# Mutating a minibinder against a cytoplasmic protein

Target, listed as "Cytoplasmic protein" and possibly one domain of it: MEYSQEMKNRLKRLEGQVRGVIRMMEEEKHCKDVVTQLSAVRSAVDRAMGYIVAKNLESCIREANEEGRNAEEAIQEAVNMIVKSR

Starting binder: SNIELRDLLIELLESRDPSVVFLILVVVAYLANRVRRSSGGSSGSGYFTEDEYREYMKIVDDNYDDEEVWPEIAEHLLRYLNELIRELESQ

Structure prediction before any mutation:
């Protein structure tokens, strides 16, 4: 799959968030604050994964439409991918 | 079938996982396109235009962590989904 710059930028933002958590640990922040920030990182990962899967499905549907095929199998596969990653 | 797809998407919406919204937007756009094609390309029956799709993607991207916005988006998409399936089944 060819990945857009937008997809990569979402991961680059995540990288910065992870580095921020490391800095919080180095500054000896309270455990609750570190875990709260890690929870935000986890949520951002889930959103990035959902976005990537959705953009891939969008491309698959576009191809199916151009070829006169329905996209139900691609939709089912995308749904299964999201469900299994949870 | 259209009903199986609807039931699957409803199940995903009930999970309250915000990552699912991007997927649902793509599927709703797909179904809206099918409705427009079945009705002979009438612009008056467009439920989910390409402009609306882009706006919803941006709204989700900008408001992903807003607990007040997410339930409203999900409810709106559910209404669109039910309406689109109804239209496809009437054909």

All structures and binding outcomes here are computed predictions, not measurements.

## Round 1: D17E

The binder's loop residue D17 rests against target R86 and forms a salt bridge with it. According to the structural model, D17E decreases binding. E17 keeps the bridge but lies near the like charge of target D46, and binder M57 leaves target Y51. The longer acid may fit less well, and the starting design remains the incumbent.

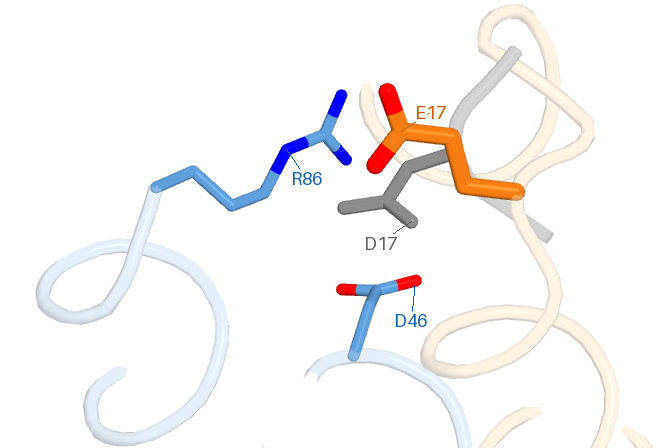
D17E beside target D46 and R86, with the old side chain gray, the new orange and target residues blue. Dashes in these pictures mark polar contacts in a single prediction; the description keeps to bonds found in a majority of the models.

## Round 2: D17Y, L23E, M57F, D65G

D17 pairs with target R86, L23 packs against target L57, A78 and V79, M57 meets target Y51, and D65 has no stable partner. Introducing these mutations sharply lowers predicted affinity. No reliable pose emerges. Placing a charge in the hydrophobic patch is one plausible cause.

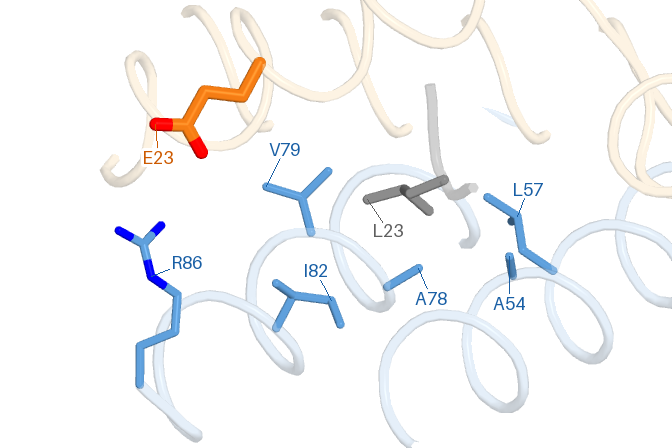
L23E overlaid on the earlier pose, near target L57, A78 and V79.

## Round 3: L8F, S15Y, D61E, D65N

L8 touches target V79, S15 hydrogen-bonds to target R86, D61 pairs with target R10, and D65 is unengaged. With these mutations, modelled affinity falls steeply. The binder's placement becomes uncertain, leaving no contacts to explain why.

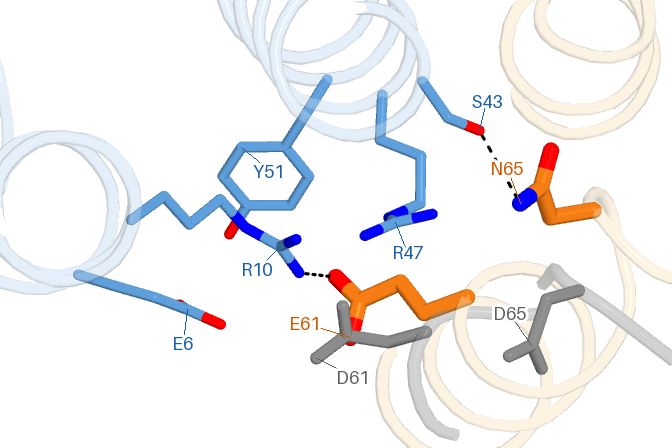
D61E and D65N near target R10, R47 and Y51.

## Round 4: L5K, Y53H

In helix 1, L5 contacts target I75; in helix 3, Y53 packs against and hydrogen-bonds to target E58. The pair is expected to lower affinity greatly. No dependable pose remains. Lysine may suit the nonpolar contact poorly, or histidine may be too short for the bond.

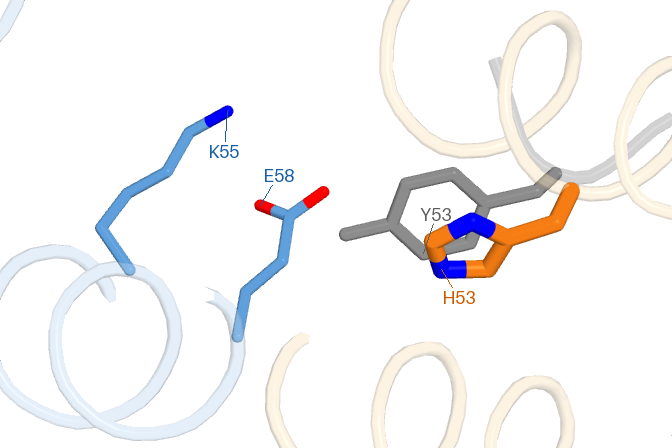
Y53H near target K55 and E58.

## Round 5: D17S, V27A

D17 bridges to target R86, while V27 in helix 2 sits against target I75. According to the model, these mutations greatly decrease binding. The complex is not placed with confidence. Losing the charge or trimming the hydrophobic contact could each be responsible.

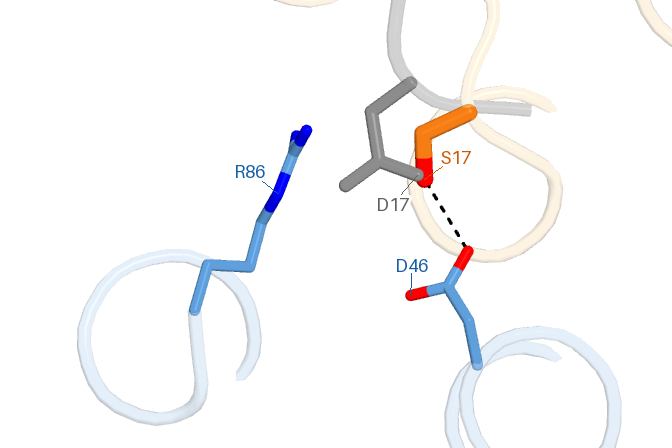
D17S near target D46 and R86.

## Round 6: F22L

F22, in helix 2, lies against target G50 and Y51. Introducing F22L raises predicted affinity, making this the incumbent. L22 keeps the Y51 contact, binder P18 gains target R47, and binder L12 shifts from target V79 to V83. The smaller side chain probably lets the helices settle better, even though binder D17 now approaches target D46.

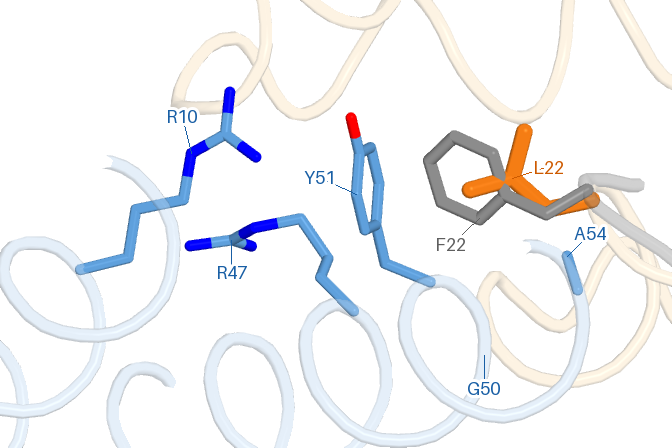
F22L near target G50, Y51 and A54.

## Round 7: L9I, D61L, Y64W, W70R

L9 grazes target V79, D61 bonds to target R10 and Y51, and W70 rests on target R47. Loop residue Y64 packs against target R10, R47 and Y51, with hydrogen bonds to R47 and A48. When you make these mutations, predicted affinity plunges. No credible pose survives. Removing an acid and adding an arginine beside target arginines may be the cost.

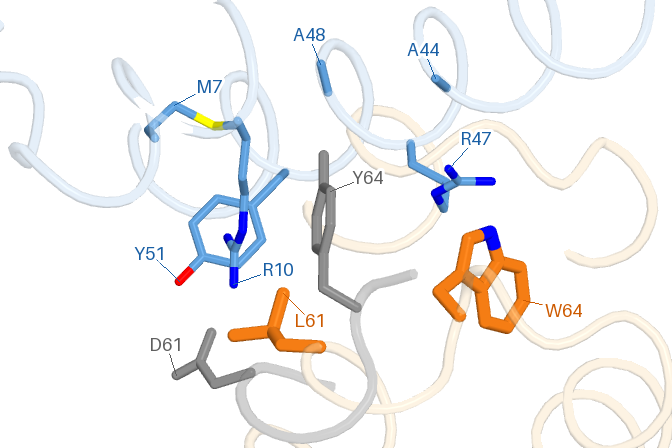
Y64W and D61L overlaid on the earlier pose, near target R10, R47 and Y51.

## Round 8: Y64K

This time Y64, nestled among target R10, R47 and Y51, changes alone. Y64K is expected to lower affinity drastically. K64 finds no lasting contact, binder D61 loses its bond to target Y51, and binder D65 loses its bridge to target R13. Lysine offers no flat ring for packing, and the arginines probably repel it.

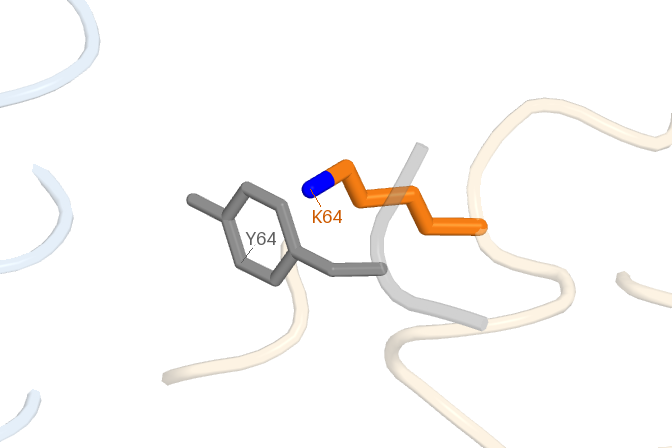
Y64K, with the old binder overlaid on the new pose and no target residue close enough to draw.

## Round 9: L5V, L12F, L23M, Y64W

L5 brushes target I75, Q76 and V79, L12 touches target V83, L23 meets target A78 and V79, and Y64 occupies its arginine-lined site. According to the model, this set decreases binding. M23 adds target I82, while W64 adds target M7 but lacks tyrosine's hydrogen bond to A48. The contacts do not explain the decline, though extra bulk at 12 or 23 might.

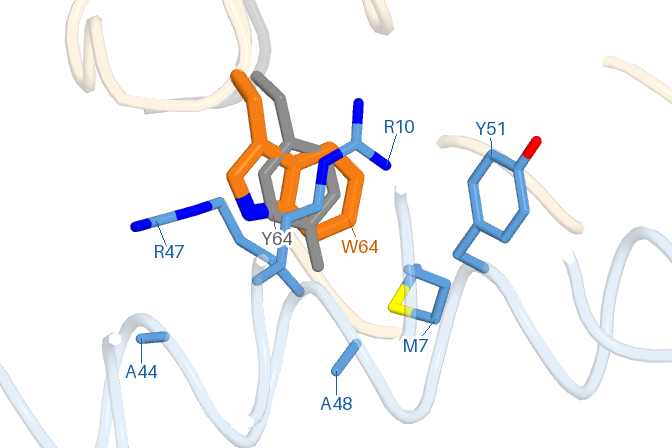
Y64W among target M7, R10, R47, A48 and Y51.

## Round 10: Y53A, D61E

Y53 hydrogen-bonds to target E58, while D61 bonds to target R10 and Y51 near the like-charged E6. Introducing the pair severely lowers predicted affinity. The pose is unreliable. Alanine cannot make the hydrogen bond, and glutamate may misplace the charge, but the effects cannot be separated.

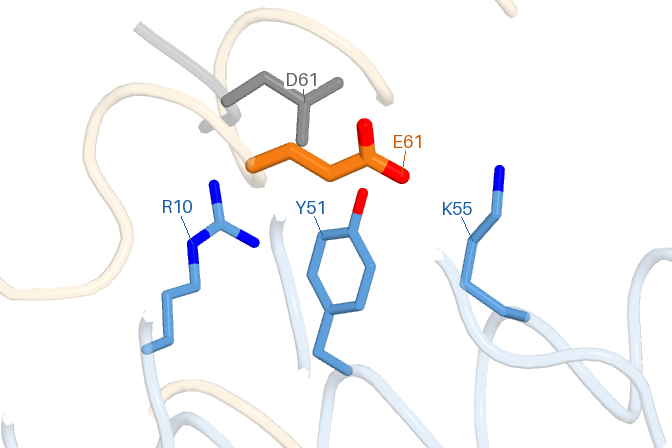
D61E overlaid on the earlier pose, near target R10, Y51 and K55.

## Round 11: E4R, S19G, L23V, A29F

E4 and A29 have no stable partners, S19 touches target D46, and L23 contacts target A78 and V79. With these mutations, modelled affinity rises, giving a new incumbent. V23 meets target V53, A54 and I82, G19 only skims the surface, and binder D65 gains a bridge to target R47. R4 and F29 make no steady contact. Smaller side chains may seat helix 2 better, though no mutation is isolated.

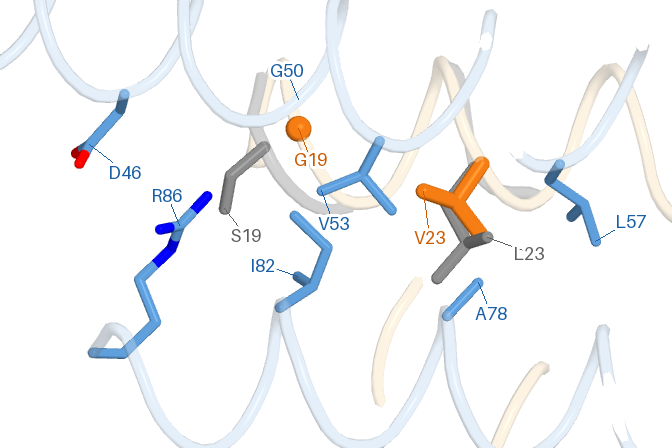
L23V and S19G near target D46, V53, I82 and R86.

## Round 12: L12A, L22V

L12 lies against target V83, and L22 against target G50 and Y51. These mutations are expected to lower affinity. A12 scarcely reaches V83, while V22 trades G50 for A54. Lost hydrophobic coverage probably outweighs new contacts elsewhere.

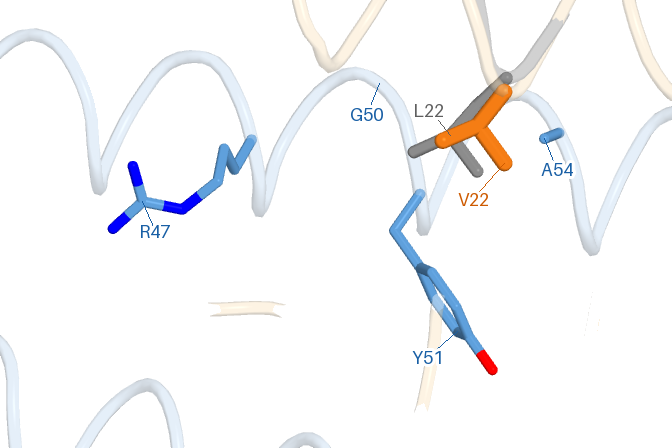
L22V near target G50, Y51 and A54.

## Round 13: L8G, G19E, L22I, D65N

L8 touches target V79, G19 skims target D46, L22 covers target G50 and Y51, and D65 pairs with target R13 and R47. According to the model, these mutations decrease binding. I22 adds target R47, but G8 and N65 lose their partners, and E19 presses against acidic D46. Repulsion, lost bridges and lost packing could all contribute.

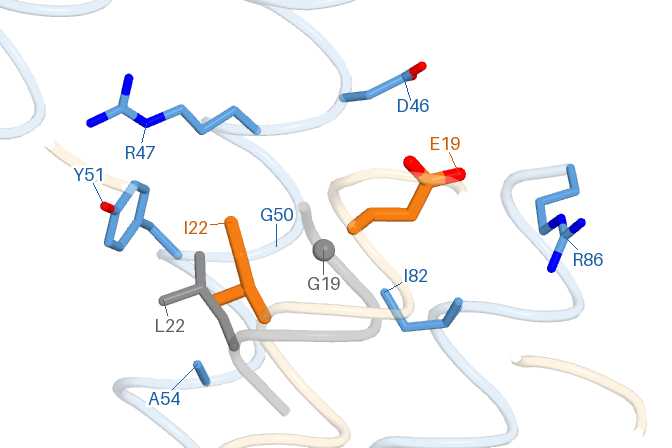
L22I and G19E near target D46, R47, G50 and Y51.

## Round 14: D17Y, P18Q, R34A, V60F

D17 and R34 form salt bridges with target R86 and E72, respectively; P18 touches target R47, and V60 target Y51. Introducing this set greatly lowers predicted affinity. No trustworthy pose results. Losing the charge pairs is a likely contributor.

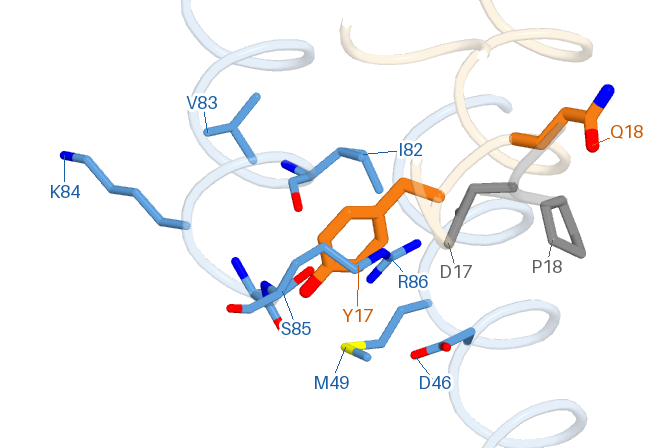
D17Y and P18Q overlaid on the earlier pose, near target D46 and R86.

## Round 15: P18L, G19W

At the start of helix 2, P18 rests on target R47 and G19 grazes target D46, G50, I82 and R86. When you make both mutations, predicted affinity falls steeply. The binder has no clear placement. Tryptophan may not fit, and replacing proline could disturb the start of the helix.

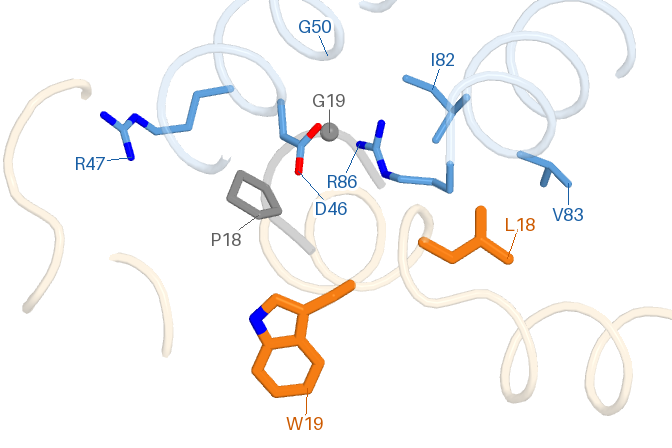
G19W and P18L overlaid on the earlier pose, near target D46, R47 and I82.

## Round 16: Y47S, Y64W

Binder Y47, in a loop, has no steady partner, while Y64 packs against target R10, R47 and Y51. The pair is expected to raise affinity and becomes the incumbent. S47 stays unengaged, W64 extends its packing to target M7 and A48, and binder R37 gains a hydrogen bond to target N65. The broader ring plausibly helps, but Y64W is never tested alone and also appears in the weaker designs of rounds 7 and 9.

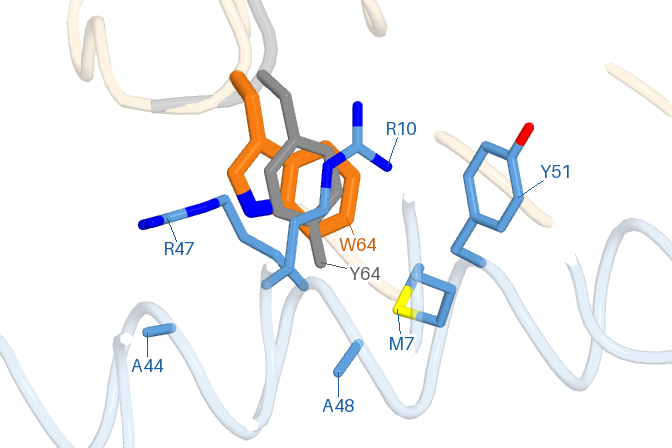
Y64W beside target M7, R10, R47, A48 and Y51.

## What this target wants

The best design comes from round 16 and is predicted to bind far better than the start. It carries E4R, S19G, F22L, L23V, A29F, Y47S and Y64W.

Final binder: SNIRLRDLLIELLESRDPGVVLVILVVVFYLANRVRRSSGGSSGSGSFTEDEYREYMKIVDDNWDDEEVWPEIAEHLLRYLNELIRELESQ

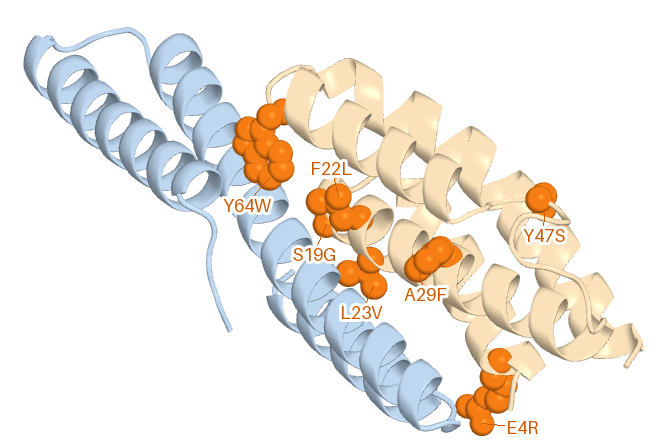
The final complex, target pale blue and binder pale orange, with side chains changed from the start as orange spheres.

The predictions favor compact hydrophobic side chains along binder helix 2: L22 against target G50 and Y51, V23 against V53 and I82, V26 against A54 and L57, and V27 against I75. Binder Y30 extends this surface to target I61 and A71, and binder L12 covers target V83. At binder position 64, the predictions favor an aromatic ring among target R10, R47 and Y51.

Polar contacts surround this core. Binder D17, D61 and D65 pair with target R86, R10 and R47, respectively, while binder R34 pairs with target E72 and binder Y53 hydrogen-bonds to target E58.

The predictions disfavor lysine at 64 and even glutamate in place of aspartate at 17. Less certainly, because these mutations come in groups, they argue against charge at 23, bulk or acid at 19, and replacing Y53 or D61.